# Editing a minibinder against a Streptomyces DUF4232 protein

The target is a DUF4232 domain-containing protein from Streptomyces.

Target sequence: MRIATRFVSRATASSMVVAALALVGFQATVQTASAATAGAPSVVTCTTANTKLTVTEVSRPINHLLLKATNTGTKPCYAYIAPYLRAGADAQAPVSWAEETTPQAVVTLEPGQSAYAGITTSTPDGEGGAKEKTLGVVFADRNGHAINKEKTLKLPKDGVFFNSAATVTYWQDNAKDALAW

Starting binder sequence: MSRRFKRFKRRLRRFFSRALPRDASPYDREFLYNQYLKQIQQEPDFEGWWKELNVKKMKREVKKFAKQYGVDLDLTDEQAKELVDIIKEYAAQ

Predicted structure:
Amino acid sequence: MRIATRFVSRATASSMVVAALALVGFQATVQTASAATAGAPSVVTCTTANTKLTVTEVSRPINHLLLKATNTGTKPCYAYIAPYLRAGADAQAPVSWAEETTPQAVVTLEPGQSAYAGITTSTPDGEGGAKEKTLGVVFADRNGHAINKEKTLKLPKDGVFFNSAATVTYWQDNAKDALAW
Amino acid sequence: MSRRFKRFKRRLRRFFSRALPRDASPYDREFLYNQYLKQIQQEPDFEGWWKELNVKKMKREVKKFAKQYGVDLDLTDEQAKELVDIIKEYAAQ
């Protein structure tokens, strides 16, 4: 199976290098035996590896979920753009991004801080739909490429209905803004 | 976002989901769609550009666009026609 067909430039090296190059403070950090290595980035990219993810149903607005990502690492991380979300294990396309919700600055999480994304699961003008039991979550890098492996969350109750009109906000630094959409 | 723009985005997104090779991940499909939408939104002379679109030009421009992301996307005439129609139907009001 050829995953890296025509996205070869975004492959593992591109994702890792971009994060390091873009975020490298150029600080000389002493790492292990090689004290001469240029510093690791002082701010890293938020991923499923350095965050804890939860999804909850909210009572208002209706047909909304709140996704919360909490930095569990030891360094600050950037929550770039918006999460890629798969509603259900067999989803053929991620939930659409609401680019109108772009924050004024990239949301940066100190250790223990959280970012929020609001999810509209359906609207009356959507087509089709199904009740889904899981939500797959993947972070985007600064260029919008999907990074790291997917984290699967269980959806509340016995599932949540999603249709073609489903959307997710860009990451916000507070739940109120995430749910204003 | 207007109802017309919302419908346009949905149609454009569906187009790219179907046009990419079957082994492309859902995330790679969504990424390419997002980049294409951004590019046409940033077109400096959108009116001049869409009015001159045809199947031949669309095929050439999509191939060039996708190549900058390492994707070799050769639309068929039918696919290129569909994409031209999506854009013109939105742009013509």
């Amino acid at each position: 199976m050829r995953i890296a067909t025509r996205f070869v430039s975004r492959a593992t090296a591109s994702s890792m290098v971009v994060a390091a190059l873009a975020l490298v403070g150029f600080q000389a950090t002493v790492q292990t035996a090689s004290a001469a290595t240029a510093g690791a980035p002082s701010v890293v990219t938020c991923t499923t590896a350095n965050t804890k993810l939860t999804v909850t149903e909210v009572s208002r607005p209706i047909n909304h979920l709140l996704l919360k990502a909490t930095n569990t690492g030891t360094k600050p991380c950037y929550a770039y753009i918006a999460p890629y979300l798969r509603a259900g294990a067999d989803a053929q396309a991620p939930v659409s991004w609401a680019e109108e919700t772009t924050p004024q600055a990239v949301v940066t999480l100190e250790p223990g801080q959280s970012a929020y994304a609001g999810i509209t699961t359906s609207t009356p003008d959507g087509e089709g739909g199904a009740k889904e039991k899981t939500l797959g979550v993947v972070f985007a890098d600064r260029n919008g490429h999907a990074i790291n492996k997917e984290k699967t969350l269980k959806l509340p109750k016995d599932g949540v209905f999603f249709n073609s009109a489903a959307t997710v906000t860009y990451w916000q630094d507070n739940a109120k803004d995430a749910l204003a959409w | 976002m207007s109802r017309r723009f919302k419908r346009f985005k949905r149609r454009l997104r569906r187009f790219f989901s179907r046009a990419l090779p079957r082994d492309a991940s859902p995330y790679d499909r969504e990424f390419l769609y997002n980049q294409y939408l951004k590019q046409i939104q940033q077109e400096p002379d959108f009116e001049g550009w869409w009015k001159e679109l045809n199947v031949k030009k669309m095929k050439r421009e999509v191939k060039k666009f996708a190549k900058q992301y390492g994707v070799d996307l050769d639309l068929t005439d039918e696919q290129a026609k569909e994409l031209v129609d999506i854009i013109k139907e939105y742009a013509a009001q």

Every structure and binding outcome here is a prediction drawn from a modelled interface, and none has been measured.

## Trial 1: F31Y/I40L

Once F31Y/I40L is in the sequence, predicted affinity is about unchanged. Both edits lie in the binder's helix 2. Tyrosine adds a hydroxyl to the ring at position 31, which still rests against target G144 and H145, while neither side chain at 40 keeps hold of the target. The binder shifts and its R29 gains a hydrogen bond to the backbone of target Q92, but the starting design is retained.

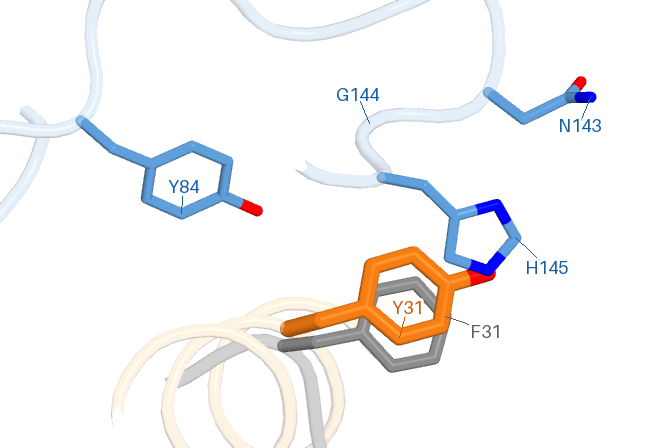
F31Y near target Y84, G144 and H145, with the old binder laid onto the new pose, the old side chain gray, the new one orange and target residues blue. The close-ups each come from a single predicted structure, whose polar contacts are dashed; a bond that most other predictions lack is treated as absent in the text.

## Trial 2: S17T/E30D

Under the S17T/E30D variant, interaction with the target is predicted to be disfavoured. Beforehand, S17 in helix 1 grazes target Q92, and E30 in helix 2 lies against target Y84 and P94. Threonine adds a branch near the backbone, and aspartate shortens the acidic side chain. The variant cannot be placed reliably, so its contacts are unknown, and both edits are dropped.

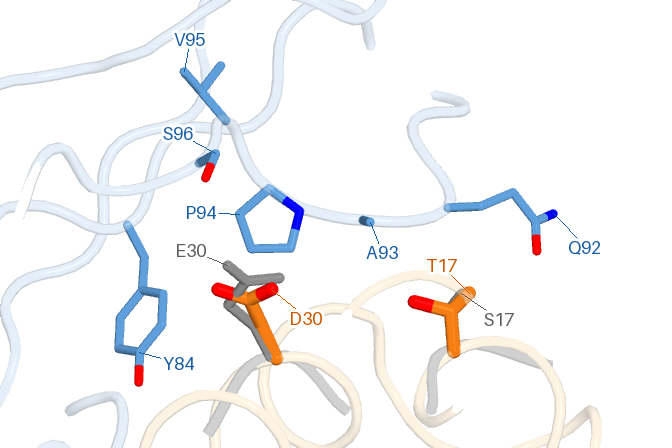
S17T/E30D with target Y84 and Q92 through S96.

## Trial 3: M1K/R13Q/Q35L

The predicted effect of M1K/R13Q/Q35L on binding, judged against the best design so far, is a large reduction. Originally, the binder's terminal M1 leans on target E100, and Q35 in helix 2 brushes target N143. R13 in helix 1 hydrogen-bonds to the backbone of target P94 and touches S96. With three edits and no dependable model of the complex, the loss cannot be assigned to one position. None is kept.

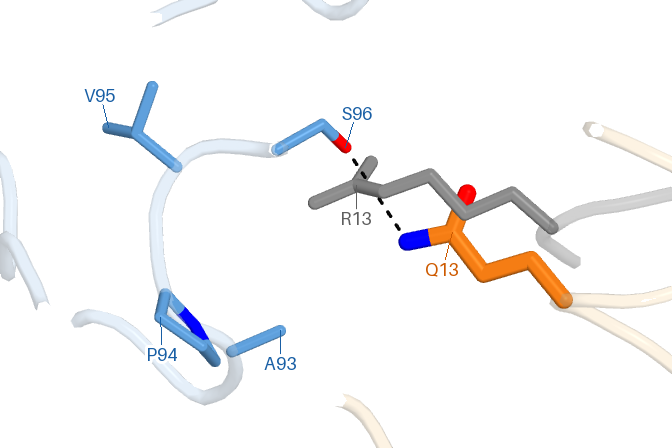
R13Q beside target A93 through S96.

## Trial 4: R13F/D28W

Predicted binding after R13F/D28W deteriorates sharply. Phenylalanine cannot donate the hydrogen bond that binder R13 gives to target P94, which is one plausible cause. However, tryptophan also adds considerable bulk to helix 2, where D28 has no lasting target contact. The variant's placement is uncertain, and the starting design stays.

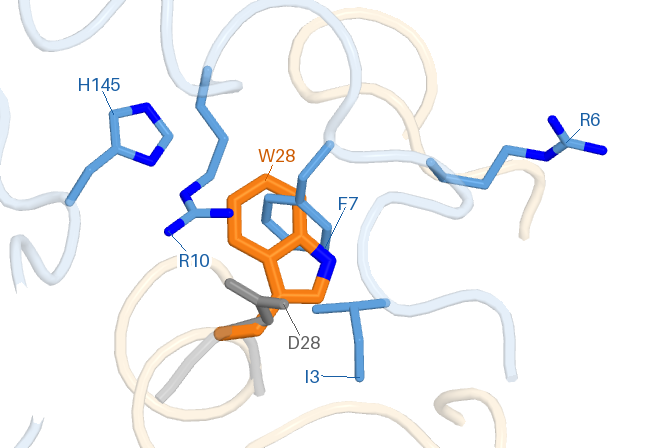
D28W laid onto the earlier pose, near target R6, F7, R10 and H145.

## Trial 5: R13Q/F31Y

Once R13Q/F31Y is in the sequence, predicted affinity is higher. The amide of binder Q13 preserves the hydrogen bond to the backbone of target P94, though the contact with target S96 goes. Binder Y31 stays against target G144 and H145. The pose moves, and binder R14 loses its salt bridge to target E127.

These contacts do not readily explain the gain, and each edit has appeared with other partners without an improvement. They do suggest that position 13 can do without a positive charge. Both edits are carried forward.

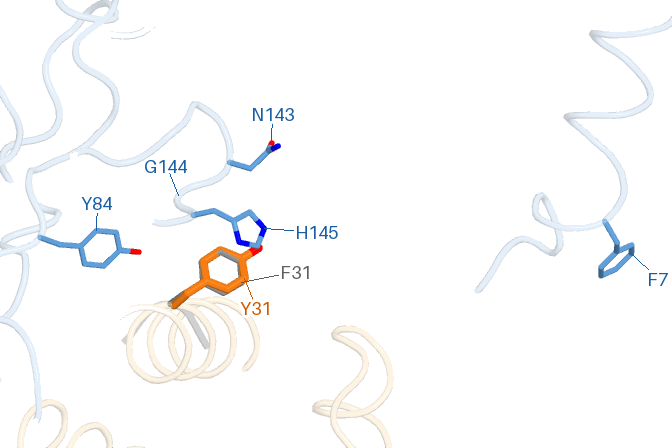
F31Y among target F7, Y84, N143, G144 and H145.

## Trial 6: R3N/K9Y/Q13V

Under R3N/K9Y/Q13V, the modelled interaction is strongly disfavoured. All three sit in helix 1. Binder R3 only skims target D125, but K9 forms a salt bridge with target E99 and hydrogen bonds with target S96 and the W97 backbone. Tyrosine removes the lysine's charge, and valine cannot reproduce the bond from Q13 to target P94. These polar losses probably matter, although no reliable pose emerges to confirm it. The edits are discarded.

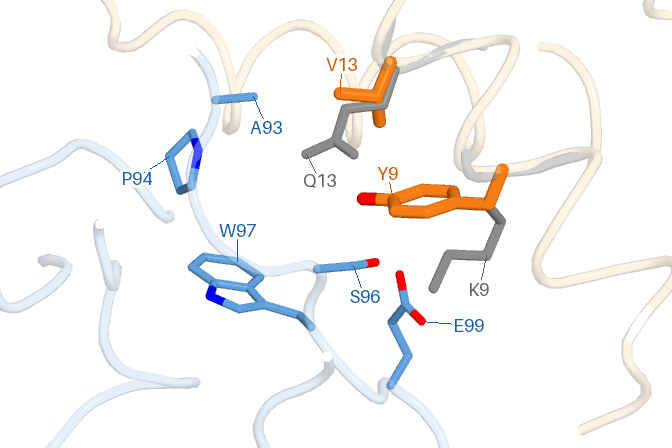
K9Y/Q13V laid onto the earlier pose, beside target P94, S96, W97 and E99.

## Trial 7: K9T/Y27Q/E30A

The computed effect of K9T/Y27Q/E30A on binding is a large reduction. In the best design so far, Y27 in helix 2 nestles among target Y84, R86, P94, V138 and A146 and hydrogen-bonds to E150. Glutamine lacks its broad ring, threonine lacks the charge that K9 offers target E99, and alanine has less reach than E30 toward target Y84 and P94. Any of these could contribute. The complex cannot be modelled with confidence, and no edit is kept.

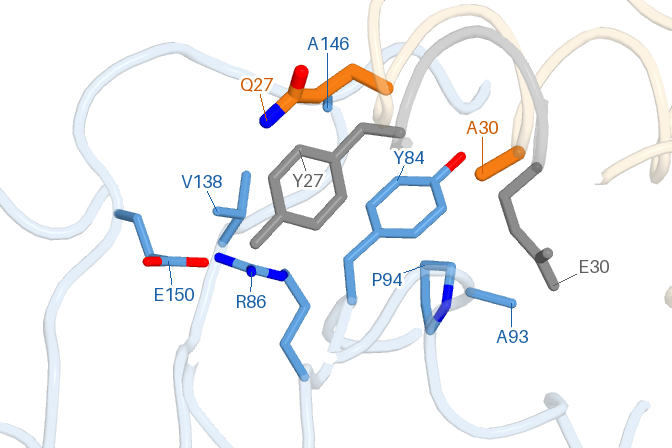
Y27Q/E30A laid onto the earlier pose, with target Y84, R86, P94, V138, A146 and E150.

## Trial 8: S17A/E30D

Predicted binding after S17A/E30D improves. Binder A17 lightly touches target A93 as well as Q92, and the shorter D30 still meets target Y84 and P94. Elsewhere, binder M1 gains a backbone hydrogen bond with target E100, Q13 settles against target A93, and Y31 hydrogen-bonds to target H145.

Trial 2 pairs the same aspartate with threonine at 17. Alanine suits a helix better than branched threonine does, which may explain the contrast, but the backgrounds also differ at 13 and 31. Both edits join the best design so far.

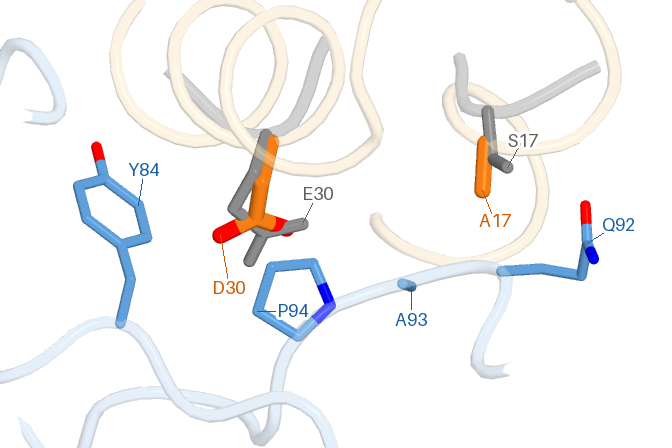
S17A/E30D beside target Y84, Q92, A93 and P94.

## Trial 9: D30E/D72E

With D30E/D72E in the sequence, expected affinity is lower. The restored binder E30 touches the same target residues, Y84 and P94, but the pose shifts and M1 loses its backbone hydrogen bond with target E100. Loop position 72 has no stable target contact in either form, so the extra methylene at 30 is the likelier cause, though it is not tested alone. Both aspartates stay.

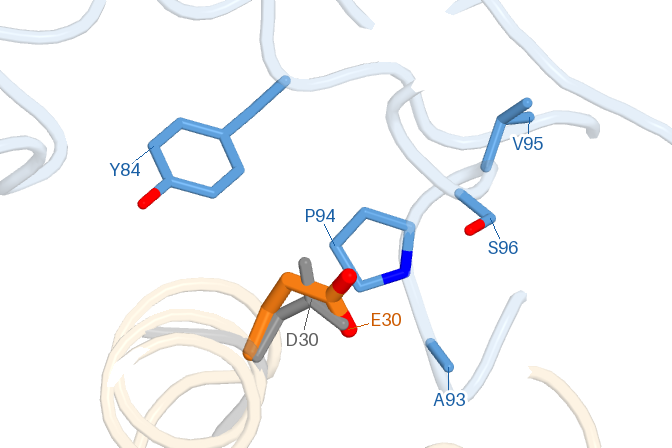
D30E with target Y84 and A93 through S96.

## Trial 10: P26F/D28G

Under the P26F/D28G variant, the predicted interaction is essentially unaffected. In helix 2, P26 touches only target R86, whereas F26 also spreads across target A91 through P94. Meanwhile, glycine gives up the contact that D28 now has with target F7, and binder Y27 leaves target R86 as the pose adjusts. Gains and losses may cancel, especially as glycine tends to loosen helices. The pair is not adopted.

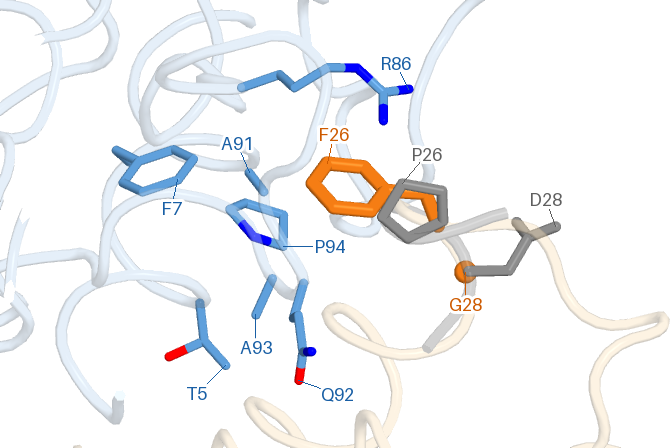
P26F/D28G with target F7, R86 and A91 through P94.

## Trial 11: P21L/Q68H

Judged against the best design so far, P21L/Q68H brings a large reduction in predicted binding. Neither loop position 21 nor position 68 in helix 4 engages the target steadily, before or after. The binder moves and its R3 comes against target D125, which does not explain the loss. Proline may help shape the loop between helices 1 and 2, but that is conjecture. Both edits are dropped.

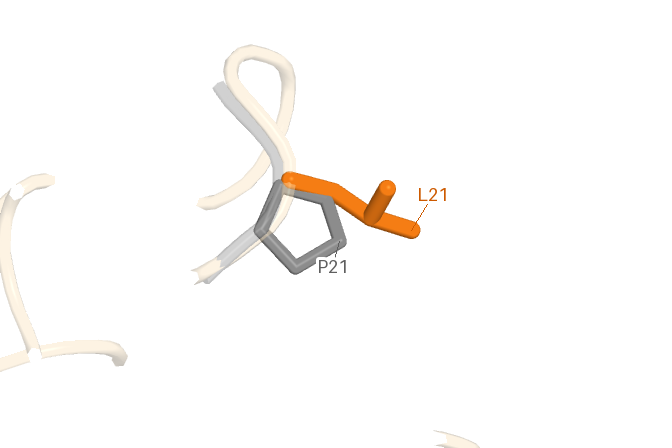
P21L with the old binder laid onto the new pose and no target residue near enough to draw.

## Trial 12: R10L/N34V

Modelled binding after R10L/N34V deteriorates greatly. At this stage R10 in helix 1 hydrogen-bonds to target S164 and lies against S164 and A165, while N34 in helix 2 rests on target W97. Leucine cannot supply that hydrogen bond, and branched valine may fit the helix poorly. No trustworthy pose is available to separate these possibilities, and neither edit is kept.

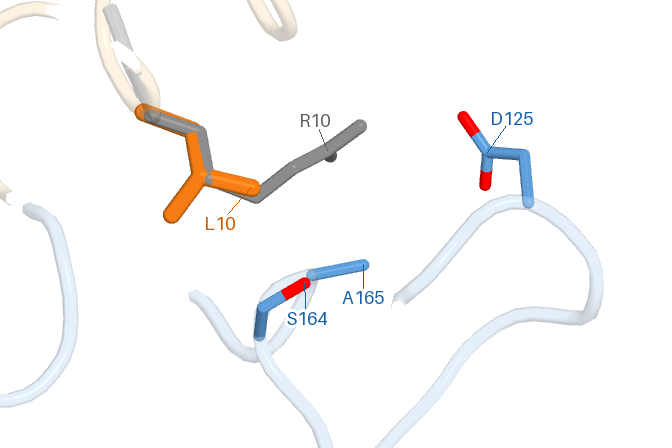
R10L laid onto the earlier pose, near target D125, S164 and A165.

## Trial 13: F5Y/P26F/I40L

Once F5Y/P26F/I40L is in the sequence, predicted affinity is higher. In helix 1, F5 has no lasting target contact, but Y5, with its added hydroxyl, hydrogen-bonds to target E99. Binder F26 again extends from target R86 across A91 through P94, and position 40 stays out of the interface. In the shifted pose, binder Q41 also bonds to target E99, while Y27 releases target R86 and P94.

P26F and I40L have each appeared in a neutral trial. The gain may therefore come from the bonds to E99, from having F26 without G28, or from both. All three edits are carried forward.

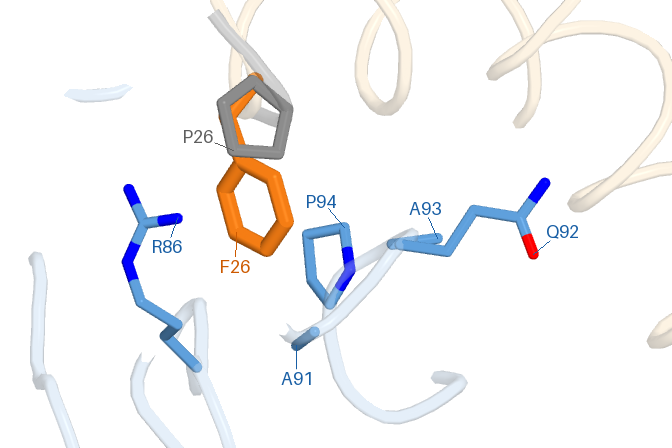
P26F beside target R86 and A91 through P94.

## Trial 14: Q39E/W49L

Under Q39E/W49L, the computed interaction is largely unaffected. Position 39 in helix 2 gains a negative charge and position 49 in helix 3 loses a large ring, but neither holds a target contact in either form. A shift lets binder R3 form a salt bridge with target D125, with no evident benefit. The edits are set aside.

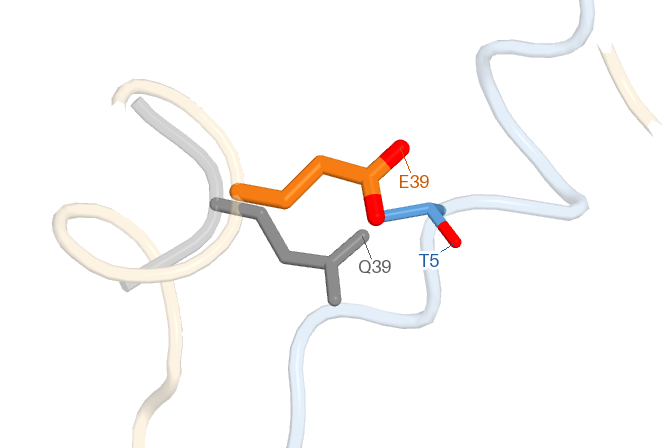
Q39E near target T5.

## Trial 15: R7K/Y36F

The predicted effect of R7K/Y36F on binding is neutral. Lysine keeps the positive charge in helix 1 and loses only the faint contact of R7 with target E127. Position 36 in helix 2 has no steady target partner with or without its hydroxyl. Such conservative edits at the margins appear tolerated, but they are not retained.

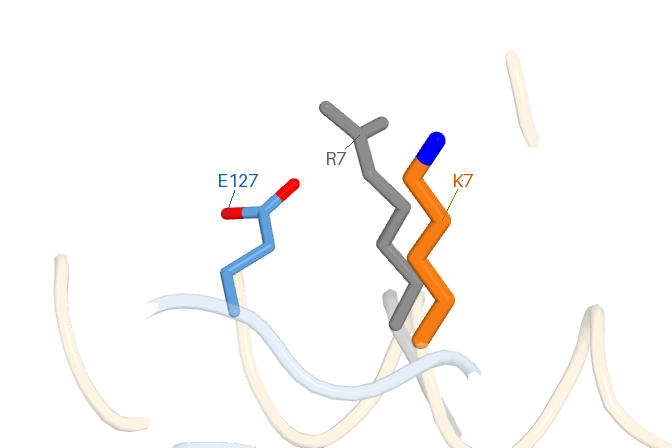
R7K near target E127.

## Trial 16: L20G/W49L

Predicted binding after L20G/W49L remains comparable. The edits remove hydrophobic bulk from a binder loop and from helix 3, at positions without persistent target contacts before or after. The pose moves and binder Q13 picks up a contact with target S96, yet the best design so far stands.

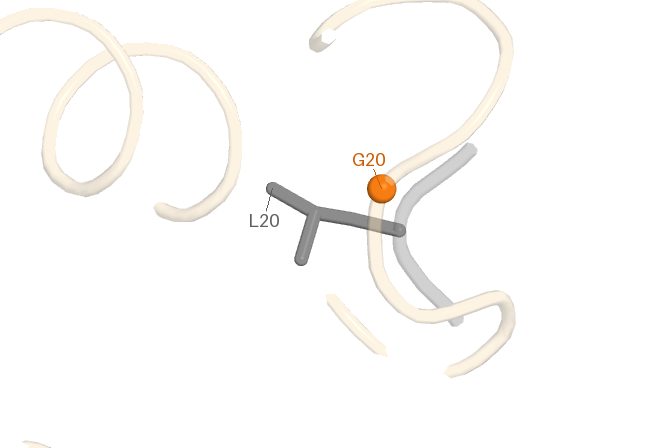
L20G, with no target residue close enough to show.

## Trial 17: Y36F/W49L/E52S

With Y36F/W49L/E52S in the sequence, expected affinity is about unchanged. None of these side chains in helices 2 and 3, old or new, contacts the target consistently. W49L has now appeared in three neutral variants, suggesting that the modelled interface does not depend on that tryptophan. The edits are not taken up.

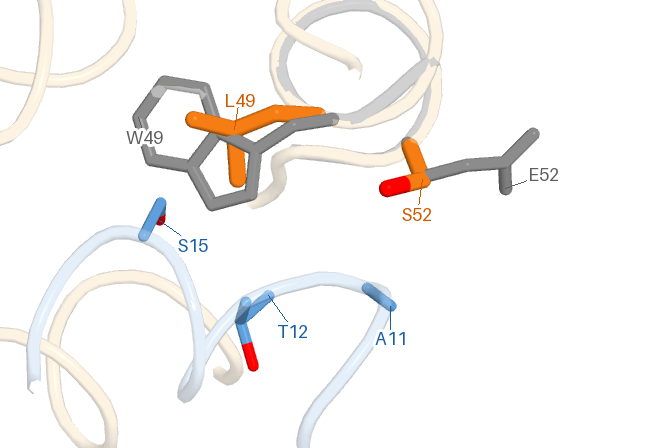
W49L/E52S near target A11, T12 and S15, with the old binder laid onto the new pose.

## The final design: F5Y/R13Q/S17A/P26F/E30D/F31Y/I40L

The best design overall comes from trial 13 and includes the edits of trials 5 and 8. Its predicted binding is far better than that of the starting design, and its interface is modelled with confidence.

Final binder sequence: MSRRYKRFKRRLQRFFARALPRDASFYDRDYLYNQYLKQLQQEPDFEGWWKELNVKKMKREVKKFAKQYGVDLDLTDEQAKELVDIIKEYAAQ

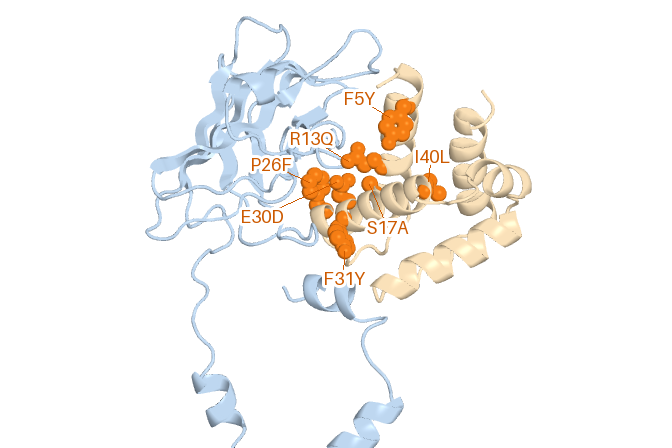
The final complex, with the target pale blue, the binder pale orange and side chains that differ from the start as orange spheres.

## What this target wants from a binder

Along helix 1, the predictions favour hydrogen-bond donors facing the target's loops. Binder K9 pairs with target E99 and bonds to the W97 backbone, R10 bonds to target S164, and Q13 bonds to the backbone of target P94. Binder Y5, joined by Q41 from helix 2, gives E99 further partners. At the edges, binder M1 rests on target E100, and a small alanine suits position 17.

Along helix 2, they favour aromatic rings: binder F26 over target R86 and A91 through P94, Y27 against target Y84, V138 and A146 with a bond to E150, and Y31 on target G144 and H145. Short polar side chains complete this face, with D30 against target Y84 and P94, and N34 against target W97.

The predictions argue against removing the donors at binder positions 9, 10 and 13 or the ring at 27, and for caution with P21 and Q68, although all this evidence comes from combined edits. An extra contact alone is no assurance of better predicted binding, and the edits tried at 20, 36, 39, 49 and 52 offer no clear gain.